User: The target is a DUF3297 family protein from Sphingomonadaceae.

Target sequence: MADKKPLPDRLSLDPRSPHFDNEVLQHGVGIRFNGKEKINVEEYCISEGWIRMAVGKSRDRHGNPMTIKMNGAVEPFYEGDEKGPGEDAEA

Starting nanobody, numbered sequentially along the chain: QVQLQESGGGLVQAGGSLRLSCAVSGITFENYYFYWYRQAPGKQRELVAIISTRLDTLYADSAKGRFTISRDNTKNTVYLQMDNLKPEDTAVYYCNALLLGGRYWGQGTQVTVSS

Computed backbone of the complex, before any changes:
Amino acid sequence: MADKKPLPDRLSLDPRSPHFDNEVLQHGVGIRFNGKEKINVEEYCISEGWIRMAVGKSRDRHGNPMTIKMNGAVEPFYEGDEKGPGEDAEA
Amino acid sequence: QVQLQESGGGLVQAGGSLRLSCAVSGITFENYYFYWYRQAPGKQRELVAIISTRLDTLYADSAKGRFTISRDNTKNTVYLQMDNLKPEDTAVYYCNALLLGGRYWGQGTQVTVSS
């Protein structure tokens, strides 16, 4: 539990990204953005101060889910296994 | 509420095939990355395969050439086709829907490969 590596400055879920890191992602990772927990985050960067989020059902010209980049204070944290389906999540 | 329901596991002879399914509800399915993990008793949980929102895939070395992950966004279902199964593939297989801040697990489906 306490042996998890420190959360990186930048982390992406995209396996093609240089910021993809399965060792981190195999654990639950939560995001606090401007002091509030956020869901639907695909990528964050602490030092540059942004998150990238999926936007509902919107699609780009290639048919892929649209994302937006939001600037603000980013604090990632490990959730562990305590977050069950629907009980502890704020949607 | 979010549900991930794995099915398709069971007992199979070495060299055989199984197709696992993961039926998903309660989320915007097409926005999630999906991972299959497996865990044998007394062993570490290990990644098997990933499929992105753009249908890009990544496989663990142990799965390459034998397993195929796919998804059907119209049926909200993720699949793992497992061919040429070996006894070392015996494990509980878990479907995982992943976005940061919104990770969800299924309950798992047992796969047992006998010699």

Model: All structures and binding effects discussed here come from computation, not from measurement.

User: Is leucine in place of the binder's Ile50 something I'd regret ordering? That CDR2 residue rests against target Phe20.

Model: Not really; predicted binding is about the same, so Ile50 stays. Leucine keeps Phe20 and reaches target Pro15, while binder Tyr33 loses its contact with that proline. Either hydrophobic shape seems to serve.

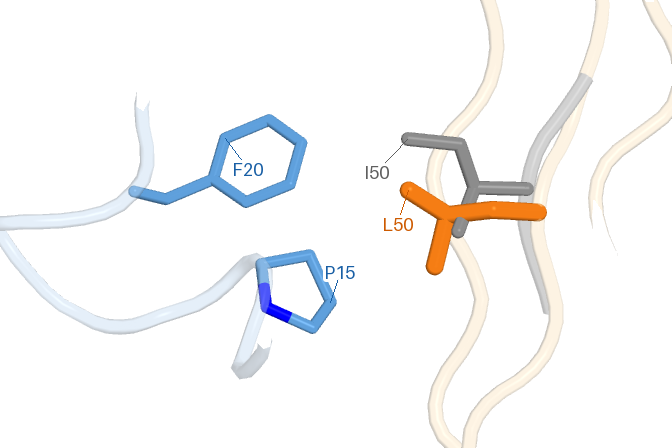
Leucine in place of Ile50 near Pro15 and Phe20, with the old side chain gray, the new one orange and target residues blue. Here and below, any dashes link polar atoms that lie close in one sampled model; only those that persist from model to model count as bonds in the text.

User: Could isoleucine in place of Thr28, with asparagine in place of Arg103, boost affinity? Thr28 in CDR1 grazes target Gly56. Arg103 in CDR3 lies against target Gln26 and hydrogen-bonds to the backbone of Leu25, Gln26 and His27.

Model: Yes, predicted binding rises greatly, making this the best design so far. Ile28 packs against target Gly56 and Lys57, while Asn103 gives up the hydrogen bonds and settles against target Gly28. Added hydrophobic contact in CDR1 may help, but the two mutations' contributions can't be separated.

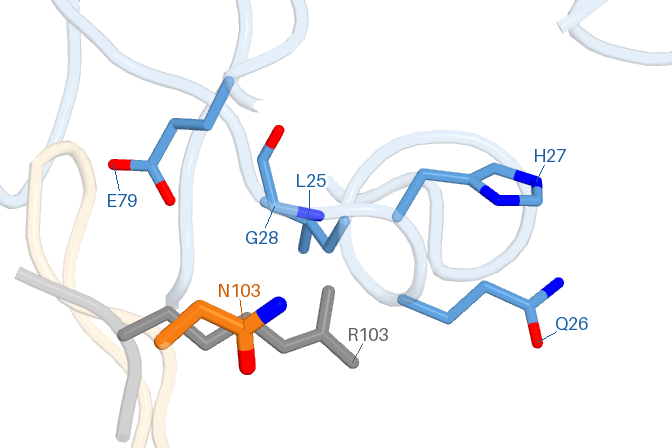
Asparagine in place of Arg103, with target Leu25, Gln26, His27 and Gly28.

User: What does glutamate in place of Gly101 do to the strength of the complex? This CDR3 glycine makes a backbone hydrogen bond with target Val29.

Model: It weakens it sharply in the prediction, and Gly101 stays. No reliable binding arrangement emerges. Pairing backbones so closely probably leaves little room for a side chain, or requires a conformation that suits glycine.

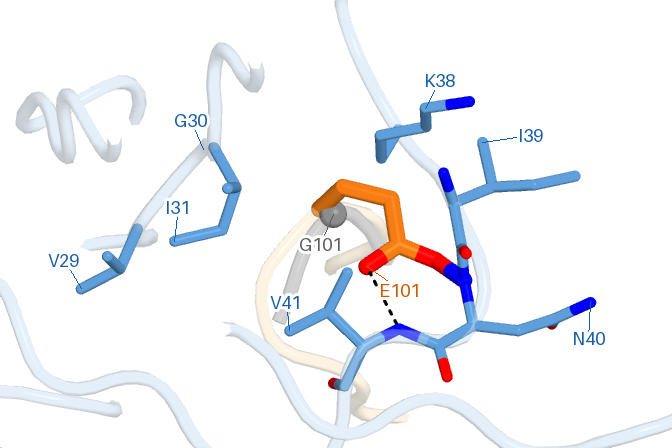
Glutamate in place of Gly101, near target Val29, Gly30 and Ile31.

User: True or false: glutamate in place of Leu99, with proline in place of Leu100, makes a weaker binder. In CDR3, Leu99 touches target Leu13, Asn40 and Glu42. Leu100 nestles among target residues including Leu13, Val29, Ile31, Val41 and Tyr44, and pairs its backbone with Val41.

Model: True, it is predicted to be far weaker, so both leucines remain. The model can't place this variant with confidence. Proline lacks the backbone NH for donating a hydrogen bond, and Glu99 could repel target Glu42; either might be responsible.

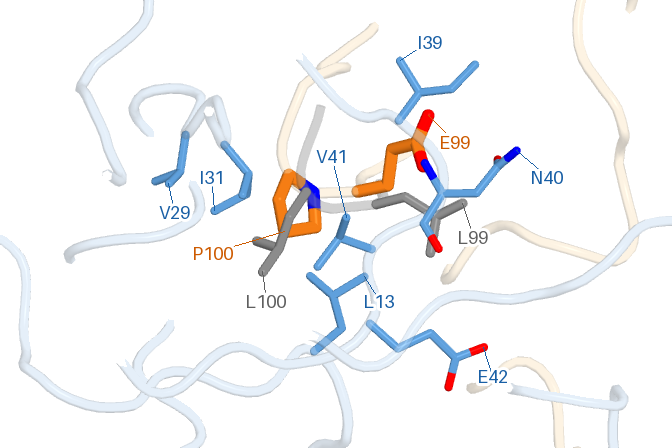
Proline in place of Leu100 and glutamate in place of Leu99, with target Leu13, Val41 and Glu42.

User: Would I regret ordering arginine in place of Tyr35 with tyrosine in place of Asp56? Tyr35 in CDR1 only brushes target Leu13, Phe20, Asn22 and Leu25. Asp56 in CDR2 forms a salt bridge with target Arg16.

Model: No, predicted binding improves, and this becomes the best design so far. Arg35 hydrogen-bonds to the backbone of target Leu25, and Tyr56 both lies against Arg16 and hydrogen-bonds to it. Arginine's reach may turn a loose contact into a useful one, though the gain belongs to the pair.

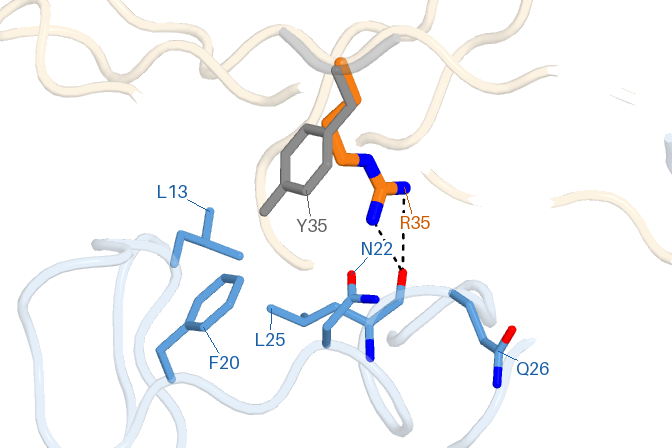
Arginine in place of Tyr35, with target Phe20, Asn22 and Leu25.

User: Could lysine in place of Tyr33, plus methionine in place of Gly101, boost affinity? Tyr33 in CDR1 contacts target Leu13, Asp14 and Glu42, hydrogen-bonding to the last. Gly101 pairs with target Val29.

Model: No, predicted binding drops severely, and neither mutation is kept. The model finds no dependable fit. Lysine might seem suited to those acidic neighbors, but its effect is hidden here, since giving position 101 a side chain could explain the loss alone.

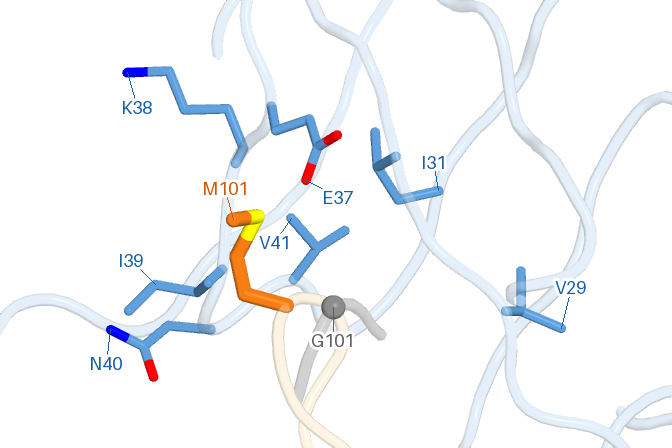
Methionine in place of Gly101, laid onto the earlier design's pose near target Val29 and Ile31.

User: What do threonine in place of Ile28 and leucine in place of Tyr56 do to the complex? Ile28 lies on target Gly56 and Lys57, and Tyr56 engages target Arg16.

Model: They weaken it greatly in the model, so the best design so far stands. Thr28 touches only Lys57, and Leu56 touches Arg16 without a hydrogen bond. Hydrogen bonds from binder Asn31 to target Arg59 and binder Tyr33 to target Glu42 also disappear. CDR1 may be seated less well, but neither mutation is isolated.

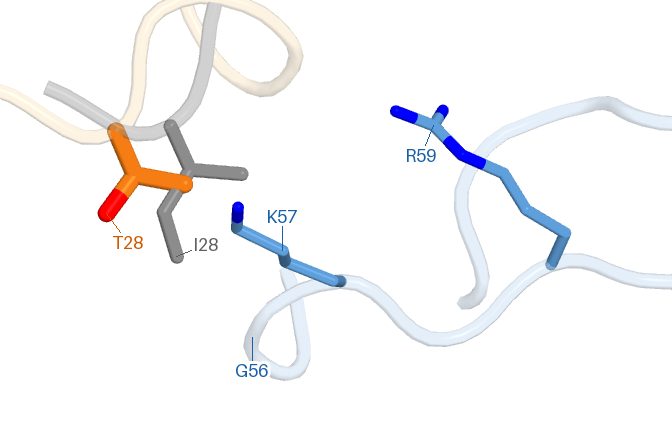
Threonine in place of Ile28, with target Gly56, Lys57 and Arg59.

User: True or false: serine in place of Gly102, a CDR3 residue with no consistent target contact, weakens binding.

Model: False, it is predicted to bind more strongly and becomes the best design so far. Ser102 hydrogen-bonds to the backbone of target Asn40, and binder Leu100 gains a backbone bond to the same residue. The small polar side chain probably helps secure the loop against the target's strand.

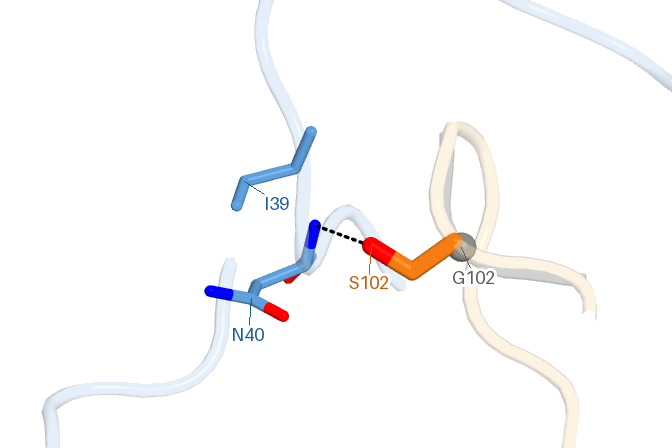
Serine in place of Gly102, with target Ile39 and Asn40.

User: Is tryptophan in place of Tyr33 an order I'd regret? The tyrosine still sits against target Leu13 and Asp14 and hydrogen-bonds to Glu42.

Model: Probably; predicted binding gets much worse, and Tyr33 stays. Tryptophan keeps Leu13 and Asp14 and adds target Pro15, but loses Glu42. Binder Glu30 also loses its salt bridge to target Arg59. The larger ring lacks tyrosine's hydroxyl and may shift CDR1.

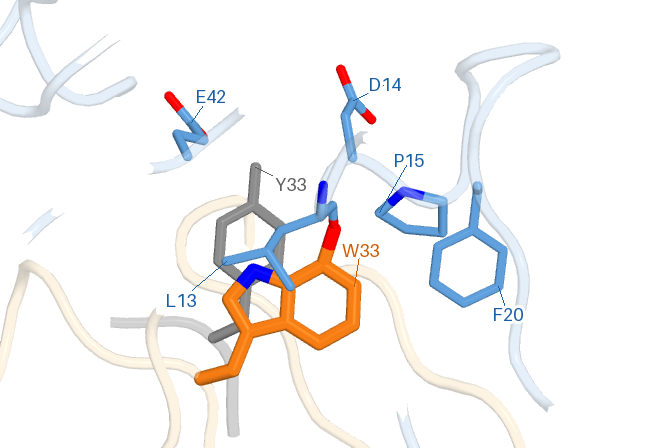
Tryptophan in place of Tyr33, with target Leu13, Asp14, Pro15 and Glu42.

User: Could threonine in place of Asn31, with glutamate in place of Ser102, boost affinity? Asn31 in CDR1 touches target Ala54 and hydrogen-bonds to Arg59 and the Gly56 backbone. Ser102 bonds to target Asn40.

Model: No, the pair is predicted to reduce binding, so both are set aside. Thr31 contacts Ala54 and Gly56 but lacks asparagine's hydrogen bonds. Glu102 keeps the Asn40 bond and touches target Ile39, yet binder Leu100 loses its own bond to Asn40. Lost polar contacts at either site could account for the decline.

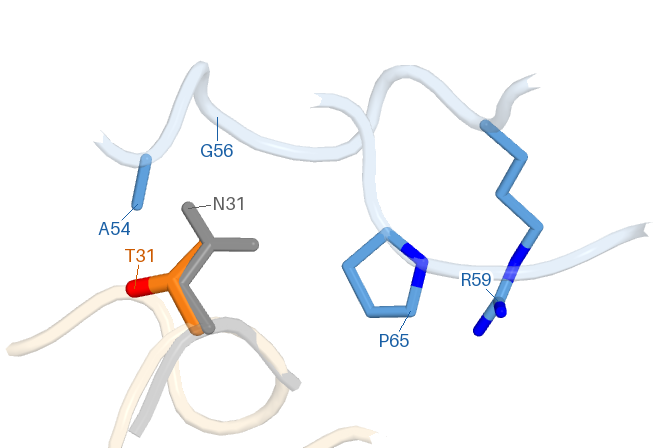
Threonine in place of Asn31, with target Ala54, Gly56 and Arg59.

User: What does glutamine in place of Asn103 do to the strength of the complex? The asparagine now only skims target Gly28.

Model: Nothing notable in the prediction, so Asn103 remains. Glutamine skims Gly28 too, and the binder's framework Tyr37 picks up contact with target Gln26. With so little contact at 103, a slightly longer amide seems to matter little.

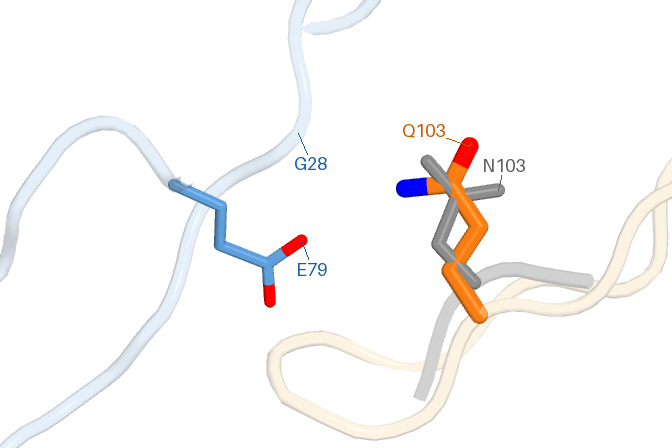
Glutamine in place of Asn103, with target Gly28 and Glu79.

User: True or false: phenylalanine in place of Gly101, with leucine in place of Ser102, weakens binding. The current residues bond to the backbone of target Val29 and Asn40, respectively.

Model: True, predicted binding falls steeply, and neither is kept. The model settles on no convincing complex. Crowding at 101 would fit the earlier substitutions there, though removing serine's hydroxyl may contribute.

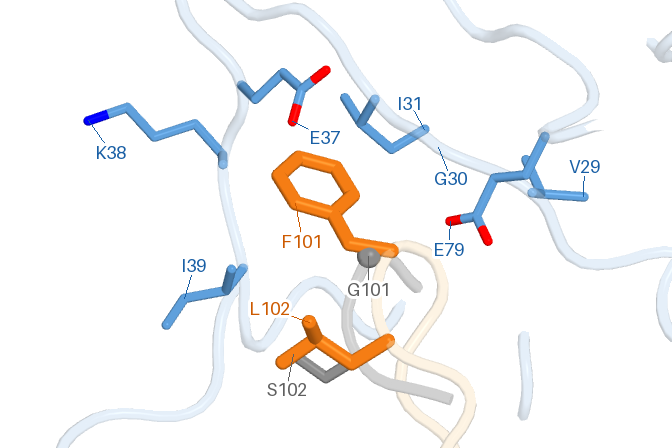
Phenylalanine in place of Gly101 and leucine in place of Ser102, near target Val29, Ile31 and Ile39.

User: Would I regret glycine in place of Ile28 with aspartate in place of Leu100? Ile28 covers target Gly56 and Lys57, while Leu100 fills the hydrophobic patch around target Val29, Ile31 and Val41.

Model: Probably; predicted binding is far worse, so the best design so far is unchanged. No trustworthy placement results. Burying a charge among hydrophobic residues is usually costly, and glycine removes the side chain that packs at 28, so both are suspects.

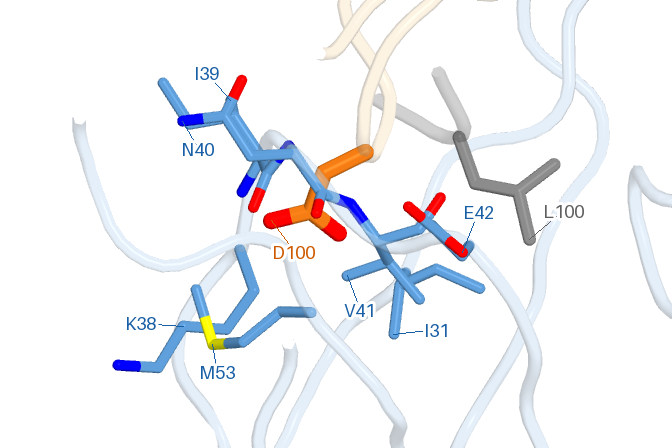
Aspartate in place of Leu100, laid onto the earlier design's pose near target Ile31, Val41 and Glu42.

User: Could isoleucine in place of Tyr56 boost affinity? The tyrosine lies along target Arg16 and hydrogen-bonds to it.

Model: No, binding is expected to stay level, and Tyr56 is retained. Isoleucine packs against Arg16 without the hydrogen bond, suggesting that bond is dispensable. It also hints that Thr28 was the larger problem in the Leu56 variant, although leucine and isoleucine differ in shape.

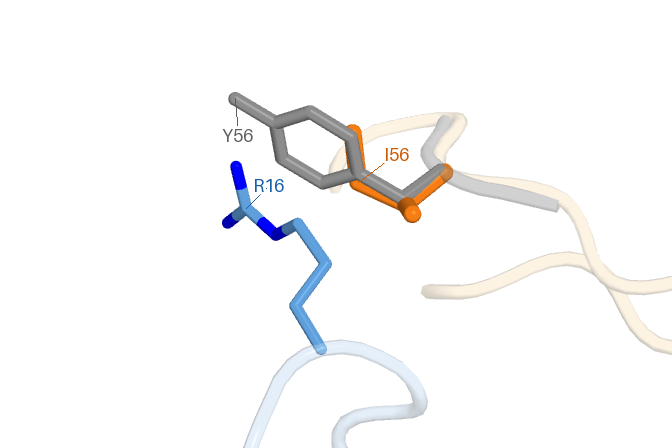
Isoleucine in place of Tyr56, with target Arg16.

User: What do leucine in place of Thr53 and tyrosine in place of Leu100 do to the complex? Thr53 in CDR2 touches target Pro65, and Leu100 occupies the hydrophobic patch beside target Val41.

Model: They are predicted to weaken it drastically, and both are dropped. The binder's position on the target becomes uncertain. Tyrosine may be too bulky for a site that leucine fits, but Leu53 could also be at fault.

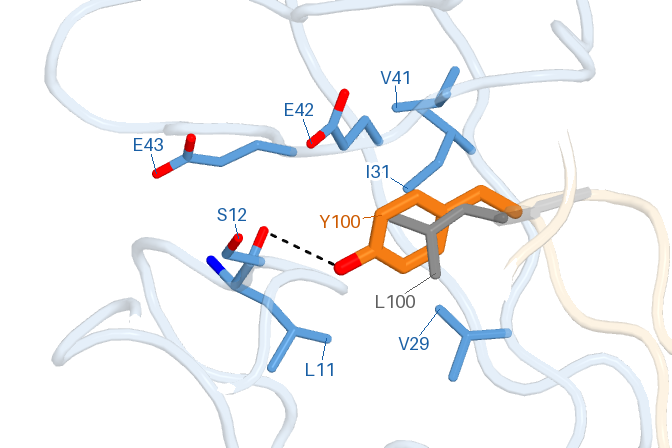
Tyrosine in place of Leu100, with target Val29, Ile31 and Val41.

User: True or false: arginine in place of Tyr56, with isoleucine in place of Leu58, makes a weaker binder. These CDR2 residues contact target Arg16 and Pro15, respectively.

Model: True, predicted binding is weaker, so neither is carried forward. Ile58 still touches Pro15, while Arg56 brings its positive charge close to Arg16. Repulsion is a plausible cause, though the mutation at 58 can't be excluded.

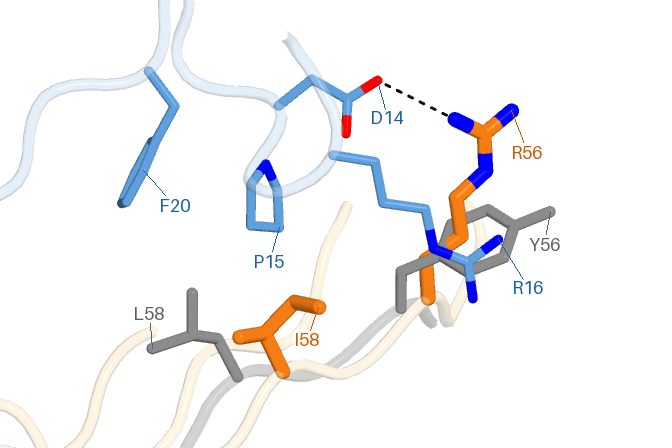
Arginine in place of Tyr56 and isoleucine in place of Leu58, with target Pro15 and Arg16.

User: Which design is best overall, and what does this target want?

Model: The best carries Ile28, Arg35, Tyr56, Ser102 and Asn103. It has a confidently modelled interface and is predicted to bind far better than the starting nanobody.

Final sequence: QVQLQESGGGLVQAGGSLRLSCAVSGIIFENYYFRWYRQAPGKQRELVAIISTRLYTLYADSAKGRFTISRDNTKNTVYLQMDNLKPEDTAVYYCNALLLGSNYWGQGTQVTVSS

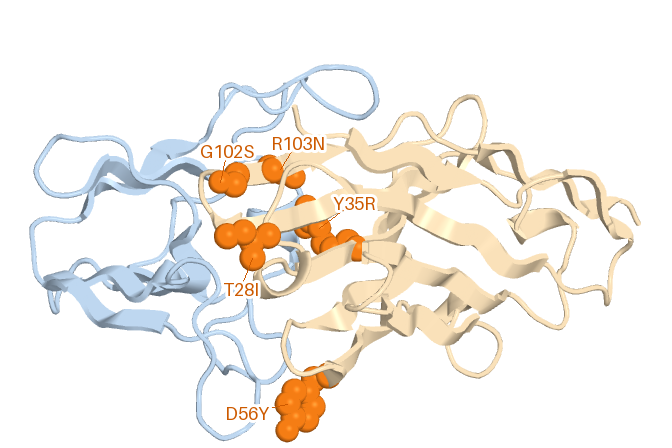
The whole final complex, with the target pale blue, the binder pale orange and side chains that differ from the start as orange spheres.

The predictions favor a CDR3 that pairs closely with the target's backbone at Val29, Asn40 and Val41. That means leucine at binder position 100 to fill the hydrophobic patch, glycine at 101, and a small hydrogen-bonding serine at 102. Either amide suits 103.

In CDR1, they favor Tyr33 for its hydrogen bond to target Glu42. Ile28 against target Gly56 and Lys57, Asn31 bonding to target Gly56 and Arg59, and Arg35 reaching target Leu25 also look useful, though each was changed only alongside another mutation. CDR2 is more forgiving: isoleucine or leucine at 50 can cover target Phe20, and tyrosine or isoleucine at 56 can pack against target Arg16.

The clearest things to avoid are a side chain at 101 and tryptophan at 33. On evidence from paired mutations, the predictions also disfavor proline, aspartate or tyrosine at 100, smaller residues at 28, and a positive charge facing target Arg16.